Researcher: A glutamate lying between two phenylalanines and a glycine-rich loop marks this site on holo-[acyl-carrier-protein] synthase from Gammaproteobacteria.

The target sequence is: MNVYGIGTDMVQISRIRDLFEKYGERFTQRILSASEQIAFKQHNEAIAYLAKRFAGKEAVAKALGTGIGSHLAFTQISITNQANGKPVVSLLGEAKQYFHSMEVGEIMISLSDEKEYALAFVVALKQ

The starting minibinder is: SERERRRHARKKARELLKLMKAAGLSREQRREGLRRFYESFAAASDSDDPELDAEVTKLSVMSFFGILR

Predicted complex (target, then binder):
């Protein structure tokens, strides 16, 4: 089992709060997949949720080697939770096919937040 | 409008350039950062909020180079 890439990201929660206060739903629609938007609206810690998703998606993009751009949009990365709380990464739409063709396999993620920061660590495996 | 969209892009690209310089990125890294900025910003052309797109794109390029503030 070989590693395709790794990525980390850390974002100030206050910066995410400021963006959400300024742009509201335009910001969440720009960042979140459809399923994440549903979860966001039900989440008790909404800003922390957004910050972890932002950091998580940046970390995914770094692990894949491209960053967010023409092959990978924020909304094409979906980070959901299993019943036990474990986060799971899925690629959607054309990004799924593109990175599958690049021999990317499972994408593993760990998320954490503490007062001022959200942190993500991603390991992408080869097929 | 296309003129307004370009205006927001230039404003955020200038801010990004300042941040990259302050972070000690080389001239070549700064050129790559600006290239990534405009490529990513163009990819968001379906959006009707160019100010938001430019702001998010700036943050993404900062993240790519590990720039924290």
């Amino acid at each position: 089992m070989n590693v395709y890439g790794i990525g980390t990201d850390m974002v100030q929660i206050s910066r995410i709060r400021d963006l959400f206060e300024k742009y509201g739903e335009r910001f969440t629609q720009r960042i979140l997949s459809a399923s994440e938007q549903i979860a966001f609206k039900q989440h008790n810690e909404a800003i922390a949720y957004l910050a972890k998703r932002f950091a998580g998606k940046e970390a995914v993009a770094k692990a894949l080697g491209t960053g967010i751009g023409s092959h990978l949009a924020f909304t094409q990365i979906s980070i959901t939770n299993q019943a036990n709380g474990k986060p799971v990464v899925s690629l959607l739409g054309e990004a799924k096919q593109y990175f599958h063709s690049m021999e990317v396999g499972e994408i593993m993620i760990s998320l954490s937040d503490e007062k001022e920061y959200a942190l993500a660590f991603v390991v992408a495996l080869k097929q | 409008s296309e003129r307004e969209r370009r205006r927001h892009a230039r404003k955020k690209a200038r801010e990004l350039l300042k941040l990259m310089k302050a972070a000690g990125l080389s001239r070549e890294q700064r050129r790559e950062g600006l290239r990534r900025f405009y490529e990513s910003f163009a990819a968001a052309s379906d959006s009707d909020d160019p100010e938001l797109d430019a702001e998010v794109t700036k943050l993404s390029v900062m993240s790519f180079f590990g720039i924290l503030r």

How do they meet?

Modeller: The binder's third helix lies along target Phe27, Phe54, Phe74 and that glutamate, Glu58, while its second helix hydrogen-bonds to the target loop at Thr66 and Ile68. All structures and binding effects here are computed, with no experimental confirmation. Each variant is compared with the parent sequence, the best design so far.

Researcher: What does F64V do in the third helix?

Modeller: Predicted binding is essentially unchanged, so the parent sequence stays. The phenylalanine only grazes target Lys62 and Gly67, and valine still grazes Lys62, so there seems little to lose.

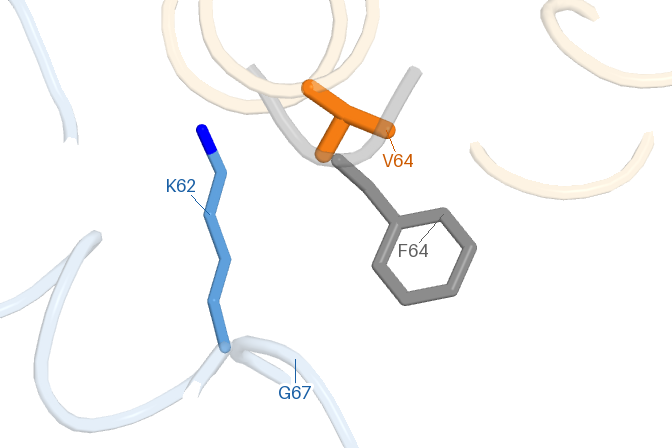
F64V beside target Lys62 and Gly67, with the old side chain gray, the new one orange and target residues blue. Here and below, any dashes link polar atoms that lie close in one sampled model; the text follows the consensus of the predictions, so the two can differ.

Researcher: And A43T+S60H, one in each of those helices?

Modeller: The pair is predicted to improve binding and is carried forward. Binder His60 keeps serine's hydrogen bond to target Glu58, adds one to the Ile68 backbone, and packs against Glu58, Gly67, Ile68 and Phe74. Binder Thr43 rests on target Gly69, where alanine only brushed Ser70. This variant alone cannot divide the credit.

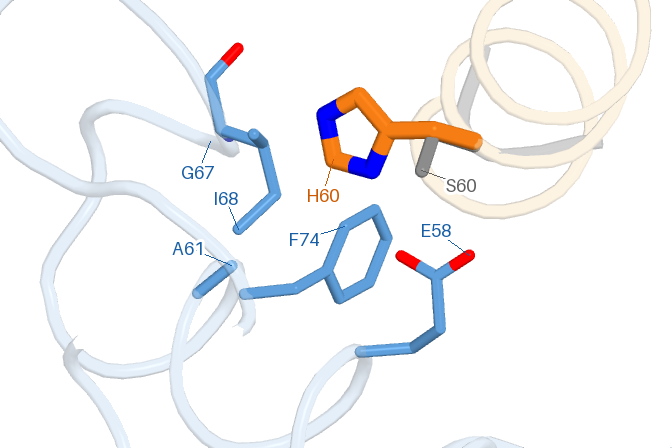
S60H with target Glu58, Ala61, Gly67, Ile68 and Phe74.

Researcher: What about A44F, in the second helix?

Modeller: It is predicted to improve binding and joins the parent sequence. Alanine scarcely reaches target Arg30, whereas the ring packs against both Arg30 and Phe74, probably burying surface that a methyl group leaves open. Binder Asp48 also gains a salt bridge to that arginine.

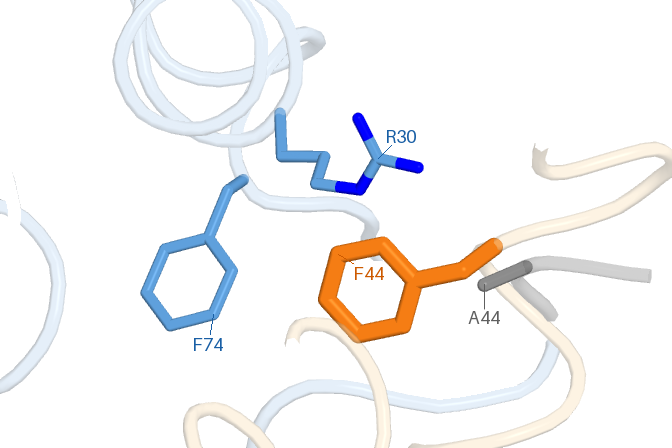
A44F with target Arg30 and Phe74.

Researcher: How does F44P+F64Y fare?

Modeller: It is predicted to impair binding severely. Proline gives up the packing on target Arg30 and Phe74 and may distort the helix. Binder Phe64 by now lies against target Lys62, Gly65 and Gly67, while tyrosine only skims Lys62. Either substitution could be responsible.

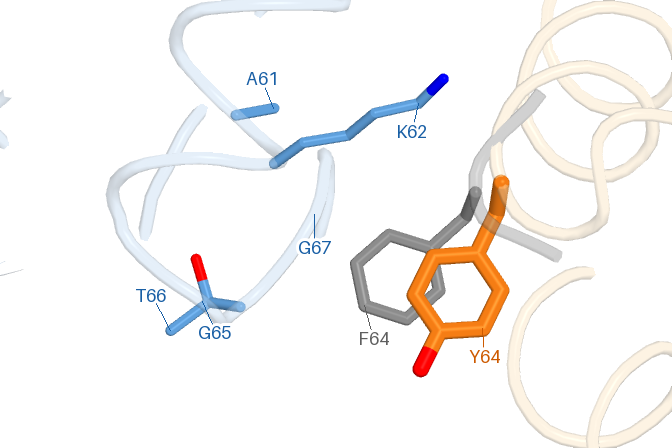
F64Y with target Lys62, Gly65, Thr66 and Gly67.

Researcher: And E28A, in the second helix?

Modeller: Modelled binding stays about level, and the substitution is not kept. Neither side chain makes a lasting contact with the target.

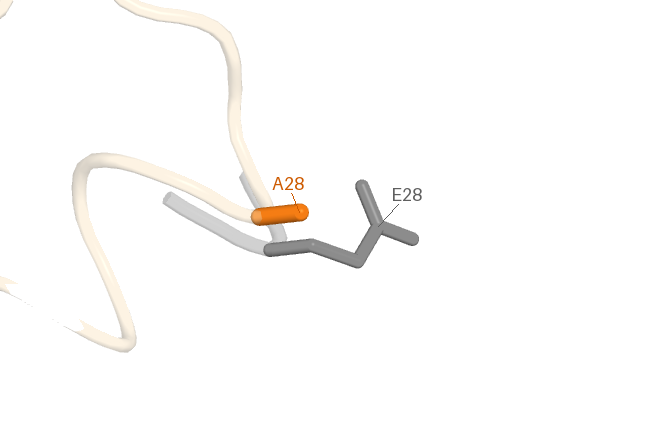
E28A, with no target residue near enough to draw.

Researcher: What happens with E51V, early in the third helix?

Modeller: It is predicted to make little difference, so binder Glu51 stays. The glutamate is only at the fringe of target Lys22 and Tyr23, and valine just brushes Tyr23.

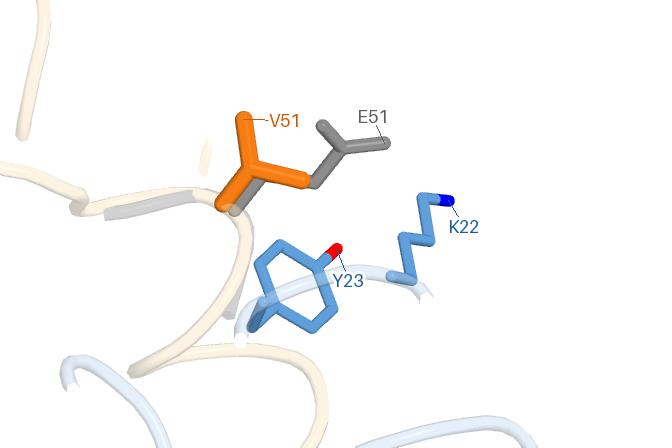
E51V with target Lys22 and Tyr23.

Researcher: What about H60F?

Modeller: This is predicted to impair binding greatly. Phenylalanine packs against target Ile31, Phe54, Ile68 and Phe74, but cannot make histidine's hydrogen bonds to Glu58 and the Ile68 backbone. Covering those polar groups without offering a partner is probably costly.

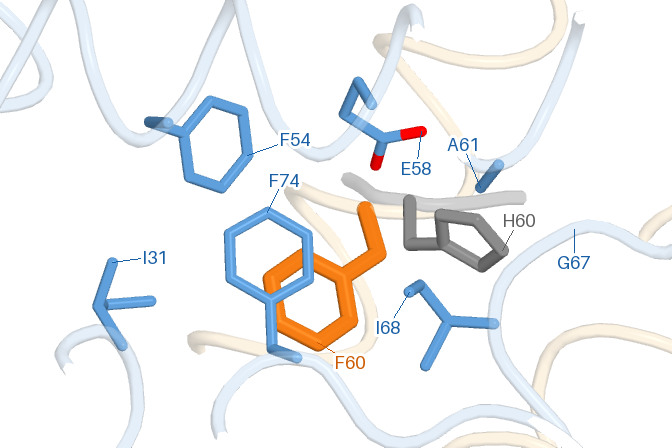
H60F with target Ile31, Phe54, Glu58, Ile68 and Phe74.

Researcher: And D53E, in the third helix?

Modeller: It is predicted to impair binding sharply. Aspartate packs against target Arg30 and forms a salt bridge with it, while glutamate hardly touches it. The charge is identical, so the extra methylene likely misplaces the carboxylate.

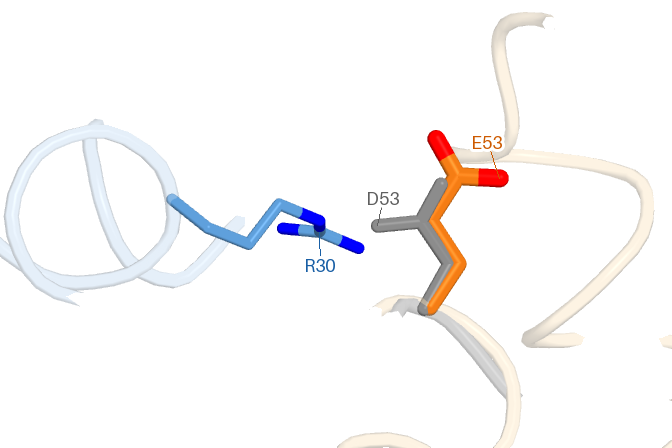
D53E with target Arg30.

Researcher: What does R36E do in the second helix?

Modeller: Predicted binding holds about steady, and the parent sequence stands. A hydrogen bond to the backbone of target Thr66 gives way to one at Ile68. Binder Glu39 loses its contacts with target Gly69 and Ser70, while binder Glu55 gains a salt bridge to target Lys22, so the changes may cancel.

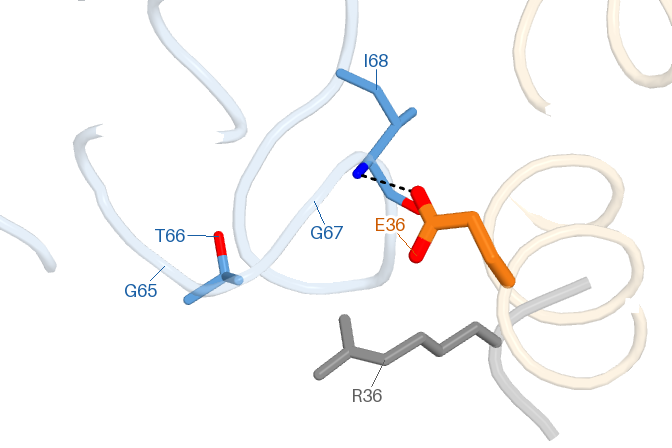
R36E with target Gly65, Thr66, Gly67 and Ile68.

Researcher: How about E39R+F44Q?

Modeller: Together they are predicted to impair binding heavily. Binder Glu39 packs against target Gly69 and Ser70 and hydrogen-bonds to the serine's side chain and backbone, while binder Phe44 covers target Arg30 and Phe74. Neither replacement holds a stable contact, and the two losses cannot be weighed separately.

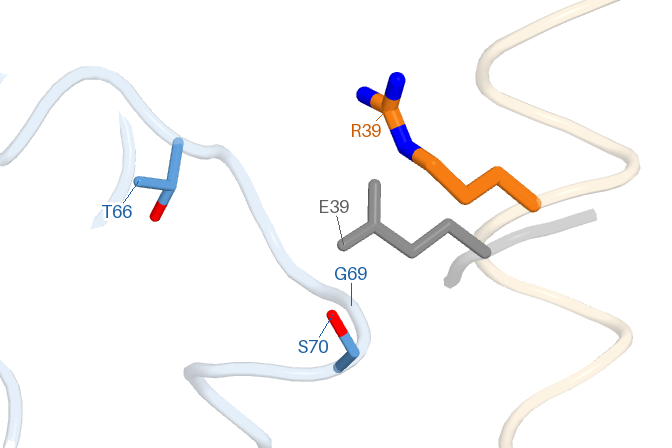
E39R with target Thr66, Gly69 and Ser70.

Researcher: And E51P+R69E?

Modeller: That variant is predicted to impair binding by a wide margin. The binder's terminal Arg69 forms salt bridges with target Asp9 and Glu58, and glutamate trades these for one with Arg15. Binder Pro51 only grazes target Tyr23. Reversing the charge near two acids is a plausible cause, but the proline may contribute.

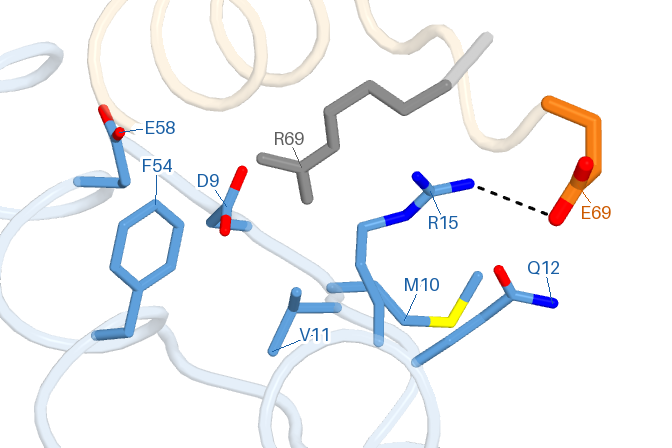
R69E with target Asp9, Met10, Arg15 and Glu58.

Researcher: What comes of L52V, in the third helix?

Modeller: It is predicted to impair binding. Leucine spans target Tyr23, Arg26, Phe27 and Arg30, whereas the shorter valine reaches only Tyr23 and Arg26. New contacts from binder Glu51 apparently fail to compensate.

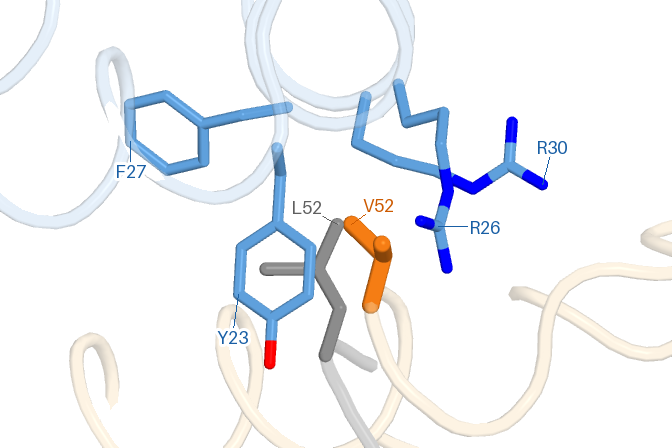
L52V with target Tyr23, Arg26, Phe27 and Arg30.

Researcher: And V56W, a turn further along?

Modeller: Tryptophan is predicted to impair binding severely. It keeps valine's contacts with target Phe27 and Phe74 and adds Arg30, but the binder shifts, and its Arg36 and Glu39 lose hydrogen bonds to the target loop. The ring seems too bulky for this space.

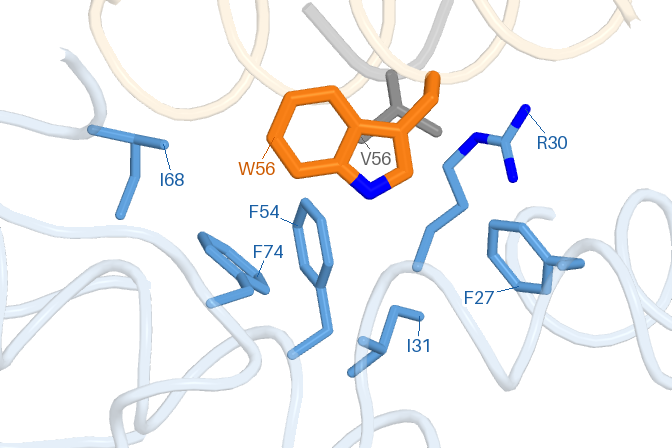
V56W with target Phe27, Arg30, Ile31 and Phe74.

Researcher: What about S40E, in the second helix?

Modeller: It is predicted to impair binding greatly. Both side chains lie against target Ile68, so the direct contact does not explain it. Neighbouring binder Glu39 loses its hold on target Gly69 and Ser70, which suggests that a longer, charged residue disturbs the fit along the loop.

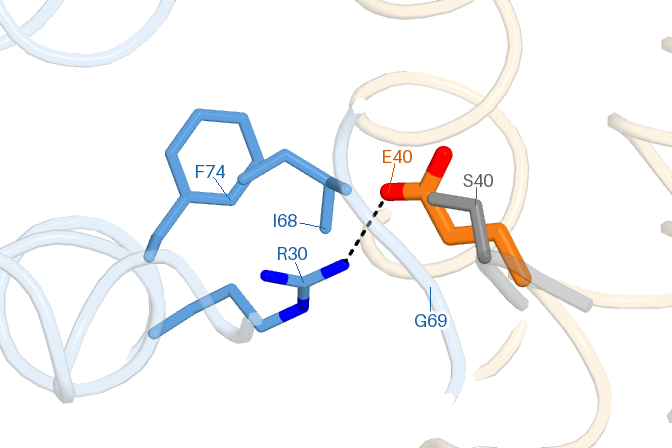
S40E with target Arg30, Ile68, Gly69 and Phe74.

Researcher: How does H60S fare?

Modeller: Restoring serine is predicted to impair binding sharply. It still hydrogen-bonds to target Glu58 and touches Phe74, but loses the packing on Glu58, Gly67 and Ile68 and the bond to the Ile68 backbone. This isolates the histidine's contribution and, with H60F, suggests that the position needs both bulk and polarity.

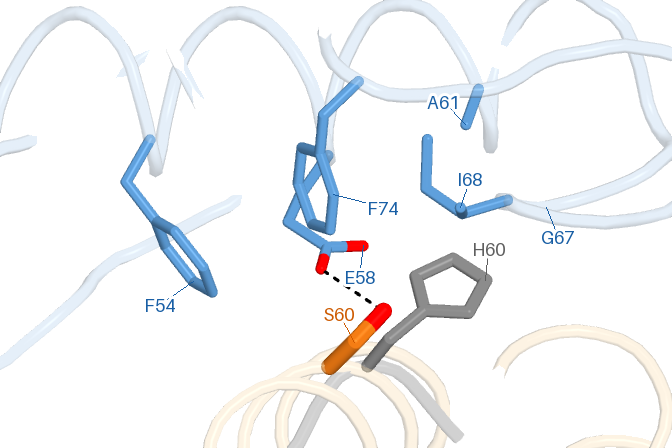
H60S with target Glu58, Gly67, Ile68 and Phe74.

Researcher: And V56I?

Modeller: Isoleucine is predicted to improve binding and enters the parent sequence. It retains the contacts with target Phe27 and Phe74 and extends to Arg30 and Ile31. One extra carbon appears to fill space that tryptophan overfills.

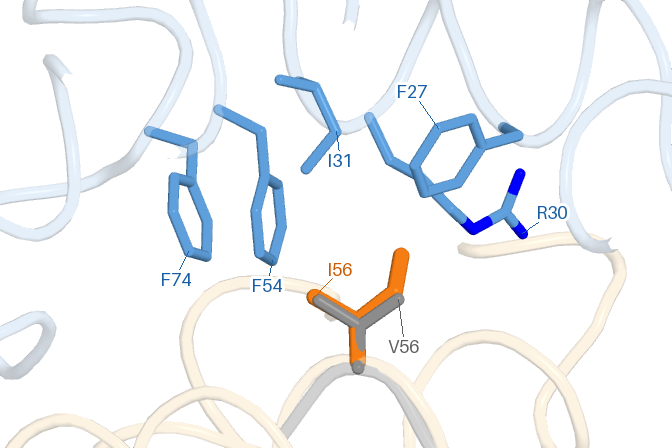
V56I with target Phe27, Arg30, Ile31 and Phe74.

Researcher: What does E51Y+L52K do?

Modeller: It is predicted to impair binding heavily. The binder cannot be placed reliably, so the new contacts are unknown. Binder Glu51 is peripheral, whereas its Leu52 sits against target Tyr23, Arg26, Phe27 and Arg30. Lysine may be repelled by those arginines, though the pair leaves that unproven.

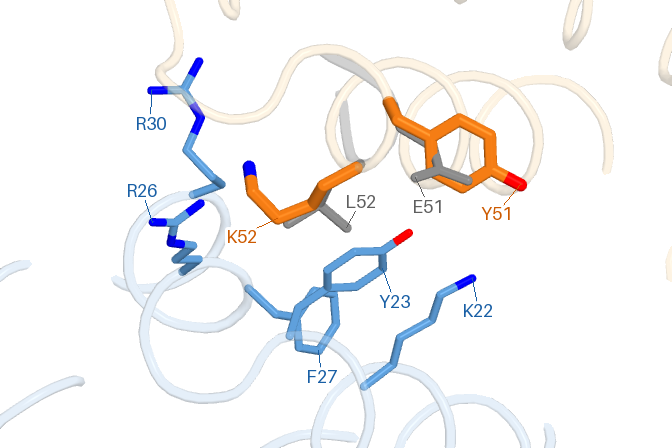
E51Y+L52K with target Lys22, Tyr23, Arg26, Phe27 and Arg30.

Researcher: Which design comes out best overall?

Modeller: The one carrying A43T+A44F+V56I+S60H. It is predicted to improve binding greatly over the start, and its interface is modelled with confidence.

Its sequence is: SERERRRHARKKARELLKLMKAAGLSREQRREGLRRFYESFATFSDSDDPELDAEITKLHVMSFFGILR

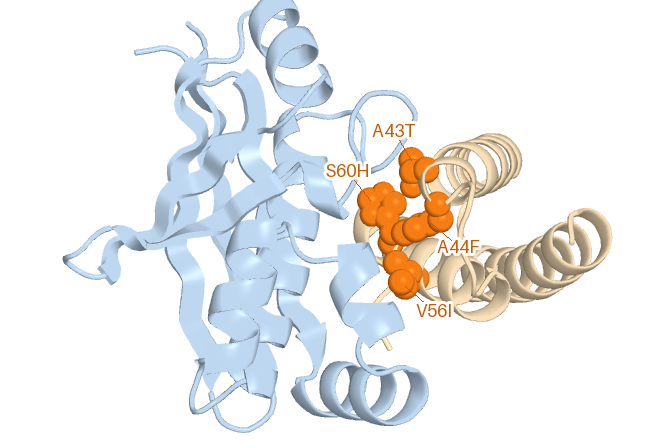
The final complex, with the target pale blue, the binder pale orange and side chains that differ from the start as orange spheres.

Researcher: What does this target want from a binder?

Modeller: The predictions favor histidine at binder position 60, filling the space beside target Glu58 and the Ile68 backbone while hydrogen-bonding to both. Over the patch around target Phe27, Arg30 and Phe74, they favor closely fitted hydrophobic side chains: binder Phe44, Leu52 and Ile56. A short acid, binder Asp53, suits the charge on that arginine. Along the target loop, they favor keeping binder Ser40 small and probably preserving the hydrogen bonds of binder Glu39, although that residue is never changed alone.

The single substitutions at binder positions 28, 36 and 51 look neutral, as does valine at 64 in the starting design. The predictions argue against serine or phenylalanine at 60, tryptophan at 56, shortening the leucine at 52, and glutamate at 40 or 53. Helix prolines and charge reversals at 39 or 69 are also suspect, though that evidence comes only from paired substitutions.